Biochemist: The target is peroxiredoxin: MPLEVGTQAPAFALKDSDRNDVSLSDYSGKTVVLSFYPAAFSGVCDTEMCAFRDSLSDLNSANADVLGIAVDNFFVAKEFKTKHNLNFPILVDHTANTARAYDTVLENFAGMDGYTAANRTVYVVDGSGTIQYVWRGENPGIEPDYDAVKAAVDGLK

The starting minibinder is: SRETLRRIAKMNEAQFDAWMKRLADRLRREAEERGLSEDQYRRRFARVMNIYYLRYHKAQAAAQ

The predicted pose of the binder on its target:
Amino acid sequence: MPLEVGTQAPAFALKDSDRNDVSLSDYSGKTVVLSFYPAAFSGVCDTEMCAFRDSLSDLNSANADVLGIAVDNFFVAKEFKTKHNLNFPILVDHTANTARAYDTVLENFAGMDGYTAANRTVYVVDGSGTIQYVWRGENPGIEPDYDAVKAAVDGLK
Amino acid sequence: SRETLRRIAKMNEAQFDAWMKRLADRLRREAEERGLSEDQYRRRFARVMNIYYLRYHKAQAAAQ
Repeated sequence: MPLEVGTQAPAFALKDSDRNDVSLSDYSGKTVVLSFYPAAFSGVCDTEMCAFRDSLSDLNSANADVLGIAVDNFFVAKEFKTKHNLNFPILVDHTANTARAYDTVLENFAGMDGYTAANRTVYVVDGSGTIQYVWRGENPGIEPDYDAVKAAVDGLK
Repeated sequence: SRETLRRIAKMNEAQFDAWMKRLADRLRREAEERGLSEDQYRRRFARVMNIYYLRYHKAQAAAQ
């Protein structure tokens, strides 16, 4: 089960695909959409990240930023961001420690023994660090409700 | 492969980074030679690169 609405979002300090440091605390006073996904170049993940890319201007107007988080390493995350012209950071959680703290892991992902990946989950975190919206589909092949994410963000501005 | 994984486990970070760059180049060349679609290439690229990255860092952590 994902973390519940009203929970304090676990802290993290990760590097993005360009190896820049990104921490949750960098977003104090802003809404941040944390979009966890299993793997770059897997179809649904590509569609989801492109949907957030296409919505980013509207989200920014509502004082919200987007972070994509997956276990993909720097080489893969960089290729993914470049391929799709993603205009928000992709964070490298290669140990899956952040995904685990957010209760959003898939063990032995895609039949790869010992490979822990992020399950598909969207969190909307307000400027004080409180989770205000959570989405997870019945299985990792289901896309988020992007209109619901936008509505949750708009409700916090 | 297992032998490749043992070899990379002995590398320092700079050696591993260079090795990963060469692996990326090889995967691209192999995709061209095999006529893989862009989707096939990128799925394979992500799989192979992630597995070696994971195994290297697990080996480094175990060696502490």

All structures and binding outcomes here are computed predictions, not experimental measurements.

What does Asn50Ile, in the binder's third helix, do?

Structural biologist: It is predicted to be strongly deleterious. Asn50 hydrogen-bonds to target Asp72, Asn73 and Tyr115, and with isoleucine the binder cannot be placed reliably. A hydrocarbon side chain probably leaves those polar partners unsatisfied.

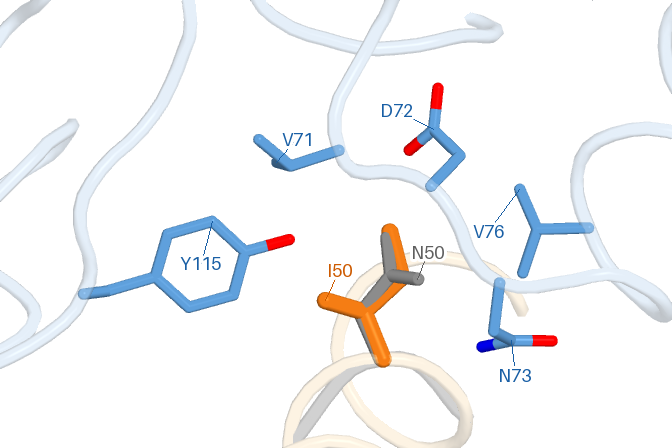
Asn50Ile overlaid on the earlier pose, with the old side chain gray, the new one orange, and target Asp72, Asn73 and Tyr115 among the blue residues. The close-ups each come from a single predicted structure, whose polar contacts are dashed; a bond that most other predictions lack is treated as absent in the text.

Biochemist: And Leu54Val, one turn along?

Structural biologist: The modelled interface deteriorates. Leu54 rests against target Tyr115, which the shorter valine may not reach, though this variant's pose is too uncertain to tell.

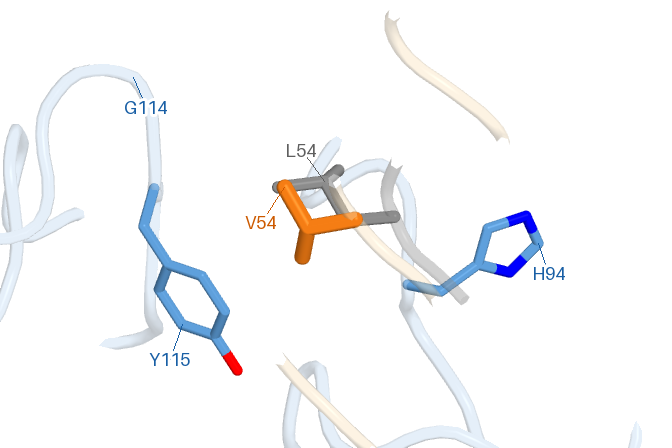
Leu54Val beside target His94, Gly114 and Tyr115.

Biochemist: What about Met20Gln, in the second helix?

Structural biologist: It is predicted to weaken binding. Both side chains lie against target Phe75, but a polar amide presumably suits that ring less well. Binder Asn50 also loses a hydrogen bond to target Asn73.

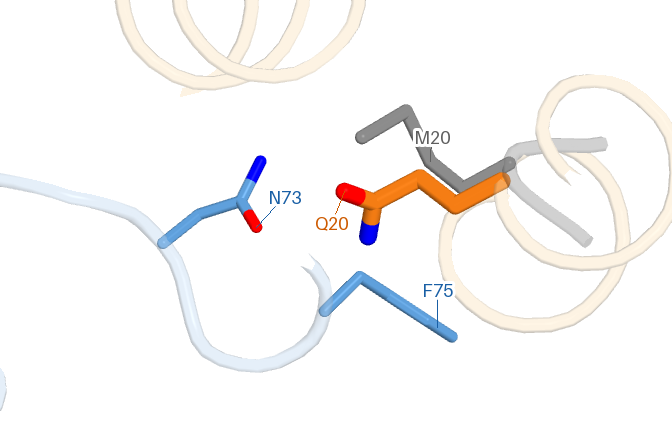
Met20Gln with target Asn73 and Phe75.

Biochemist: How does Ala46Leu fare in the third helix?

Structural biologist: The modelled interface deteriorates sharply. Ala46 sits against target Val76, and leucine yields no dependable pose, suggesting too little room there. The starting design remains the incumbent.

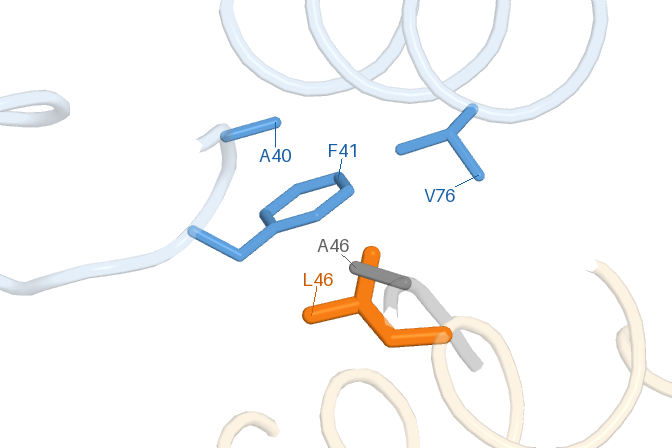
Ala46Leu near target Ala40, Phe41 and Val76.

Biochemist: And Arg42Tyr, a turn earlier?

Structural biologist: It is predicted to be strongly beneficial, and this variant becomes the incumbent. Arginine contacts target Phe41 and Lys83, bringing two positive charges together. Tyrosine keeps both contacts and adds target Glu79, so it probably relieves repulsion while offering a broad packing surface.

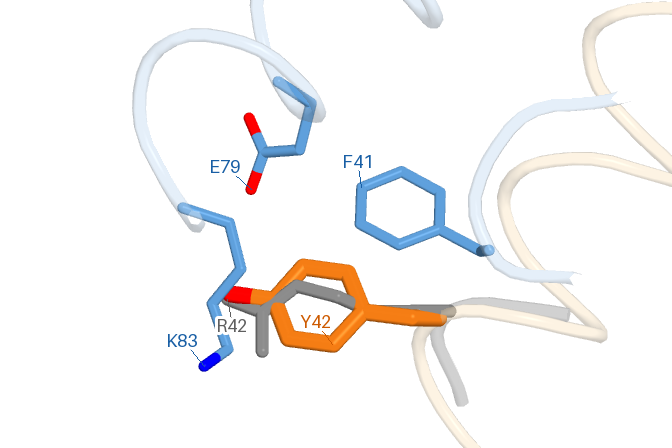
Arg42Tyr with target Phe41, Glu79 and Lys83.

Biochemist: What does Lys21Glu do in the second helix?

Structural biologist: Predicted binding weakens. Lysine only grazes target Phe75, whereas glutamate makes fuller contact, so the contacts don't explain the decline.

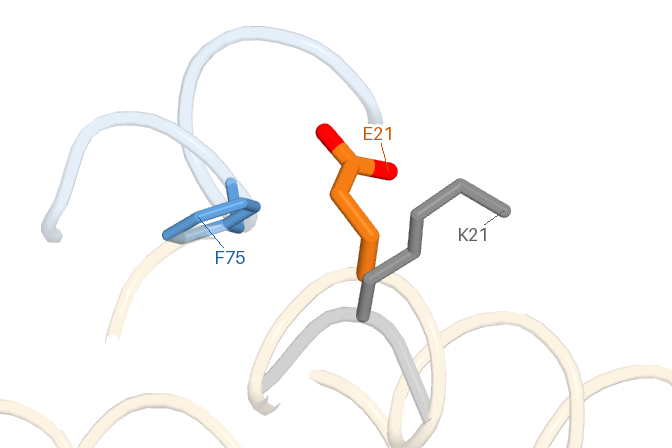
Lys21Glu beside target Phe75.

Biochemist: What about Met20Ile, Arg43Asp and Asn50Leu together?

Structural biologist: They are predicted to be highly deleterious. In the incumbent, Met20 meets target Phe75, Arg43 in the third helix meets target Ser42, and Asn50 makes its hydrogen bonds. The variant has no trustworthy placement. Leucine at 50 recalls the earlier isoleucine, but any of these substitutions could contribute.

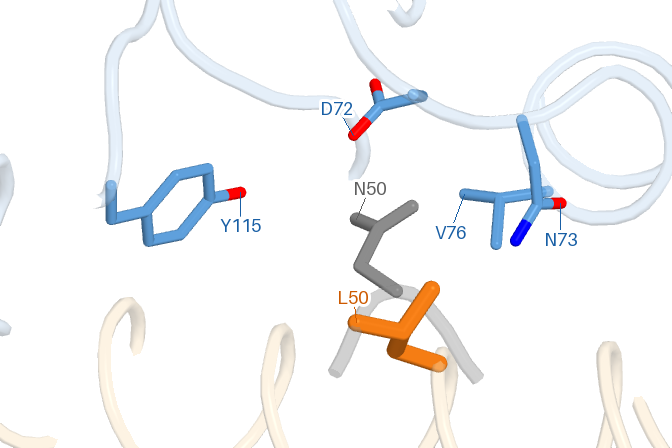
Asn50Leu among target Asp72, Asn73, Val76 and Tyr115.

Biochemist: And Ser1Asp, Tyr42Arg and Tyr53Trp?

Structural biologist: The modelled interface deteriorates. Position 1, at the binder's tip, has no lasting contact either way. Trp53, in the third helix, keeps tyrosine's contacts with target Asn73, Phe74 and His94, adding Phe75 and a hydrogen bond to His94. However, Arg42 again approaches target Lys83, which loses its salt bridge to binder Glu38. That reversion is the likeliest cause.

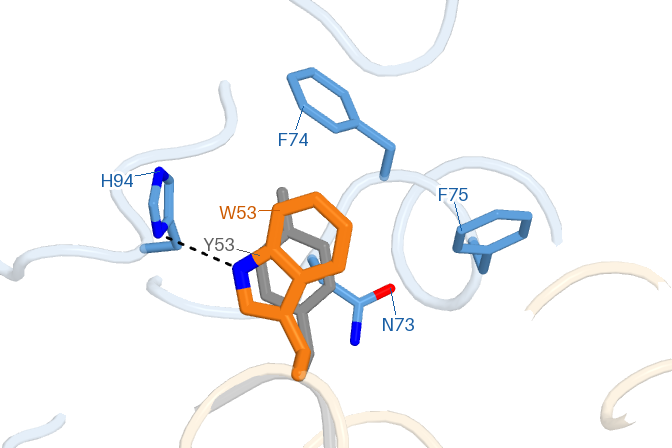
Tyr53Trp with target Asn73, Phe74, Phe75 and His94.

Biochemist: What happens with Met20Ala?

Structural biologist: It is predicted to be deleterious. Alanine still touches target Phe75, and binder Lys21 and Ala24 now join it, but binder Tyr53 loses target His94. Methionine's long, nonpolar side chain seems to fit better than either alanine or glutamine.

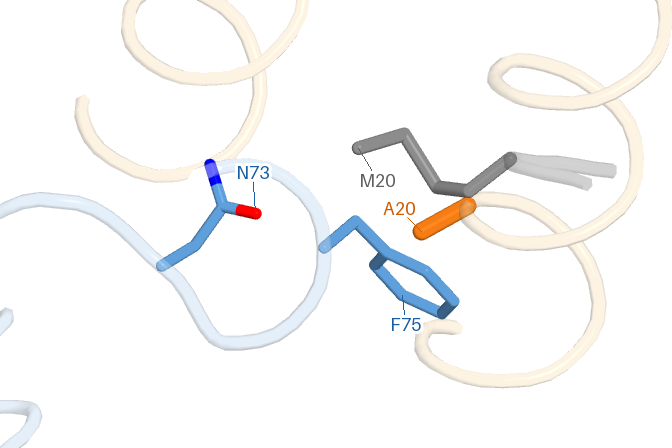
Met20Ala near target Asn73 and Phe75.

Biochemist: How about Asp17Gly, Arg43Lys and Ala46Ser?

Structural biologist: Together they are predicted to weaken binding greatly. Glycine removes the second helix's salt bridge to target Arg19 and may loosen that helix. Lys43 gives up target Ser42 and merely brushes Phe41, while Ser46 only skims target Val76 and its surroundings. The blame cannot be divided among them.

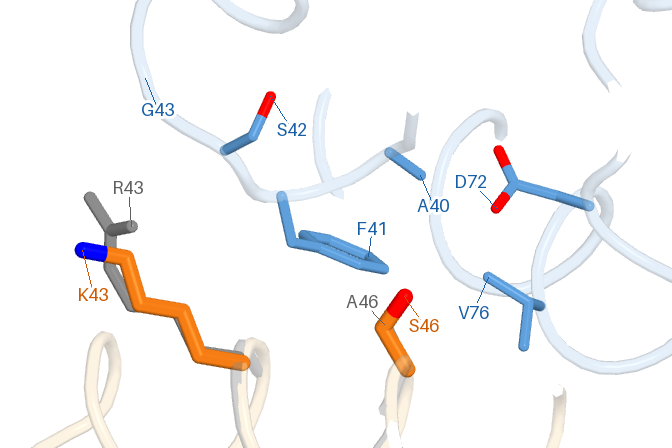
Ala46Ser and Arg43Lys near target Ala40, Phe41, Ser42, Asp72 and Val76.

Biochemist: And Gln15Glu, Lys21Glu and Tyr42Arg?

Structural biologist: The modelled interface deteriorates markedly. Position 15, in the second helix, has no stable contact before or after, and Glu21 leans on target Phe75. Arg42 retains only target Phe41, and binder Glu38 loses its bridge to target Lys83, again suggesting that the tyrosine matters.

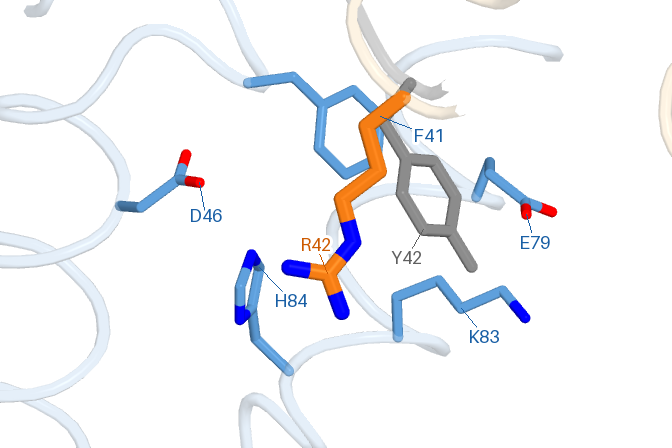
Tyr42Arg with target Phe41, Glu79 and Lys83.

Biochemist: What comes of Arg2Glu, Lys21Glu and Leu54Trp?

Structural biologist: The modelled interface improves, and all three join Tyr42 in the new incumbent. Leu54 by now hardly reaches target Tyr115, whereas tryptophan lies against both Gly114 and Tyr115. Binder Ala46 also gains target Phe41, and binder His57 gains target His94. Position 2, in the first helix, stays outside the interface, and Glu21 contacts target Phe75 but is unfavorable alone. Tryptophan is therefore the plausible driver, although this variant doesn't isolate it.

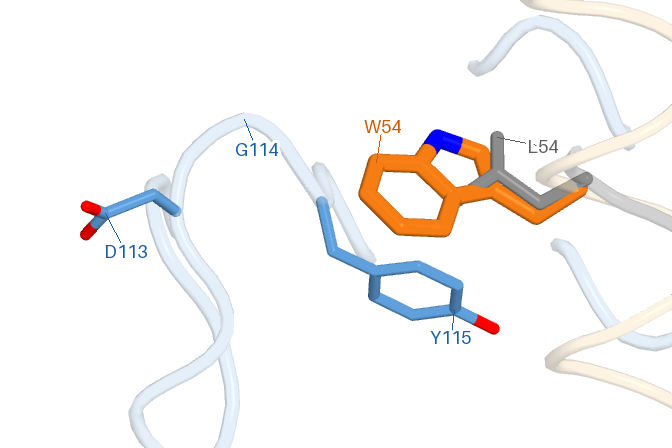
Leu54Trp beside target Asp113, Gly114 and Tyr115.

Biochemist: What about Asp17Val, Arg28Lys and Asn50Tyr?

Structural biologist: The combination is predicted to be severely deleterious. The second helix loses its salt bridges from Asp17 to target Arg19 and from Arg28 to target Glu79. Tyr50 abandons the hydrogen bonds to target Asp72 and Asn73. Val17 now meets target Phe75 and Tyr50 meets target Tyr115, but that packing apparently cannot replace the polar pairings.

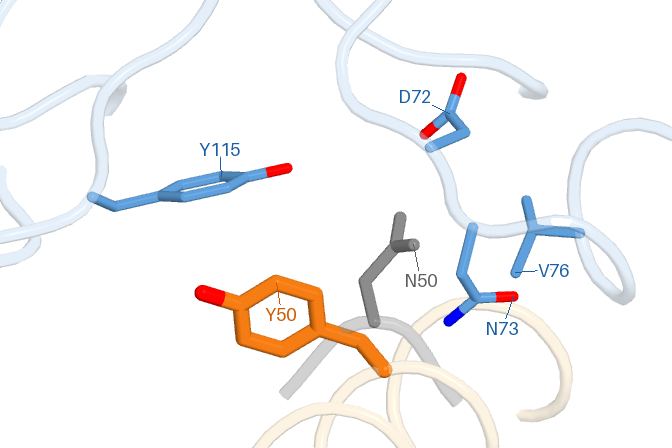
Asn50Tyr among target Asp72, Asn73, Val76 and Tyr115.

Biochemist: And Trp54Asn alone?

Structural biologist: Predicted binding is much weaker. Asparagine hydrogen-bonds to target His94 but lets go of Gly114 and Tyr115. Binder Glu38 also loses its salt bridge, and binder Ala46 its contact with target Phe41. This supports the value of a large ring at 54.

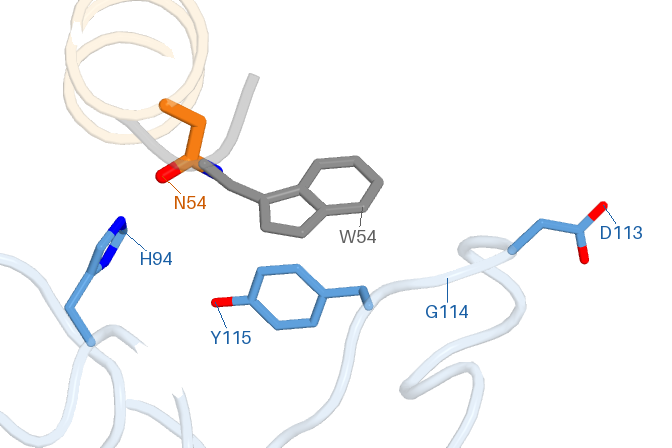
Trp54Asn with target His94, Asp113, Gly114 and Tyr115.

Biochemist: What does Tyr41Arg do in the binder's third helix?

Structural biologist: It is predicted to be neutral, so the incumbent stays. A hydrogen bond to target Glu79 becomes a salt bridge, while binder Tyr53 loses target Phe74. The changes may offset each other, or either polar partner may serve Glu79 equally well.

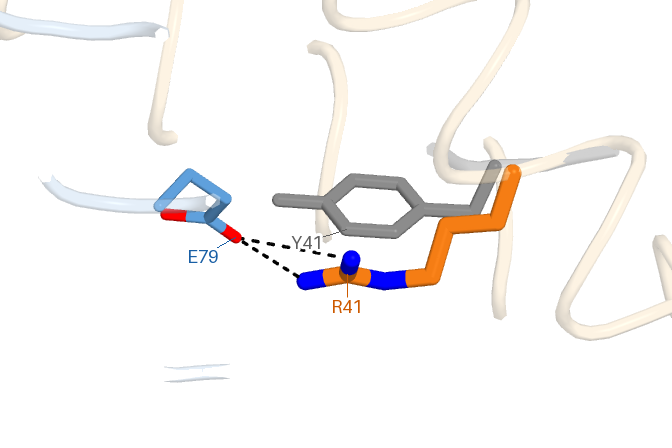
Tyr41Arg beside target Glu79.

Biochemist: And Asp17Leu, Tyr53Trp and His57Trp?

Structural biologist: Predicted binding is essentially unchanged, and none is kept. Leu17 forfeits the bridge to target Arg19 and scarcely reaches Phe75. Trp53 again adds target Phe75 and a hydrogen bond to His94, while Trp57, a turn further on, touches target His94 as histidine does. Gains and losses may cancel.

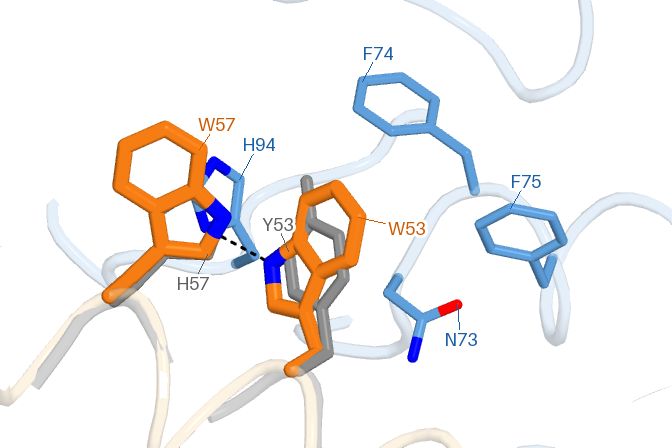
Tyr53Trp and His57Trp with target Asn73, Phe74, Phe75 and His94.

Biochemist: How about Trp54Tyr, Lys58Gln and Ala63Lys?

Structural biologist: They are predicted to weaken binding. Positions 58 and 63, late in the third helix, make no persistent contact in either form. Tyr54 keeps target Tyr115 but hydrogen-bonds to the Gly114 backbone instead of packing there, and binder Ala46 loses target Val76. The smaller ring may cover this loop less well, though the other substitutions could matter.

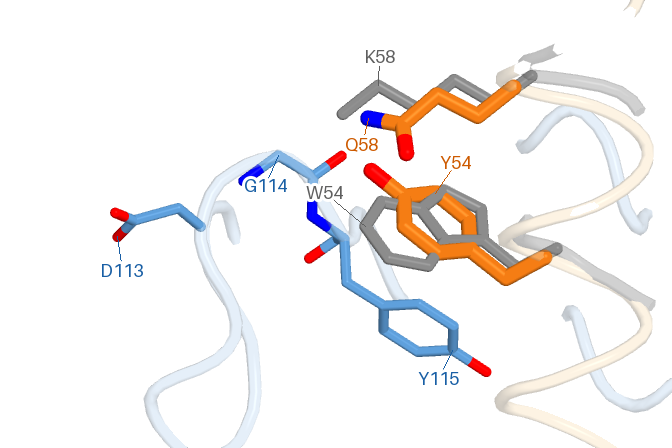
Trp54Tyr and Lys58Gln with target Asp113, Gly114 and Tyr115.

Biochemist: Which design comes out best overall?

Structural biologist: The incumbent carrying Arg2Glu, Lys21Glu, Arg42Tyr and Leu54Trp. Its interface is confidently modelled, and its predicted binding is far better than the starting design's. Its sequence is: SEETLRRIAKMNEAQFDAWMERLADRLRREAEERGLSEDQYYRRFARVMNIYYWRYHKAQAAAQ

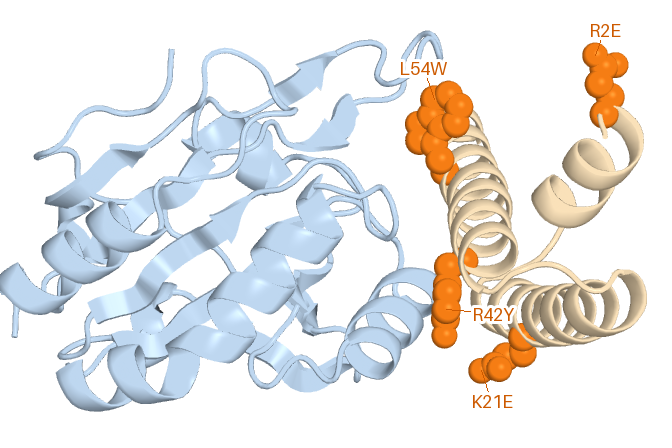
The final complex, with the target pale blue, the binder pale orange, and side chains that differ from the start as orange spheres.

Biochemist: So what does this target want from a binder?

Structural biologist: The predictions favor a third helix with a polar center flanked by aromatic side chains. Binder Asn50 hydrogen-bonds to target Asp72 and Asn73, Tyr42 covers target Phe41, Glu79 and Lys83, and Trp54 covers target Gly114 and Tyr115. A small Ala46 fits against target Val76. Binder Phe45, Met49 and Ile51 add nonpolar contacts, though no variant tests them, and position 53 appears to accept tyrosine or tryptophan.

From the second helix, they favor Met20 against target Phe75. The best model also pairs binder Asp17, Arg28 and Glu38 with target Arg19, Glu79 and Lys83 respectively, although no single substitution establishes what those salt bridges are worth.

The predictions disfavor arginine at binder position 42, bulk at 46, hydrophobic replacements at 50, short or polar side chains at 20, and smaller side chains in place of Trp54.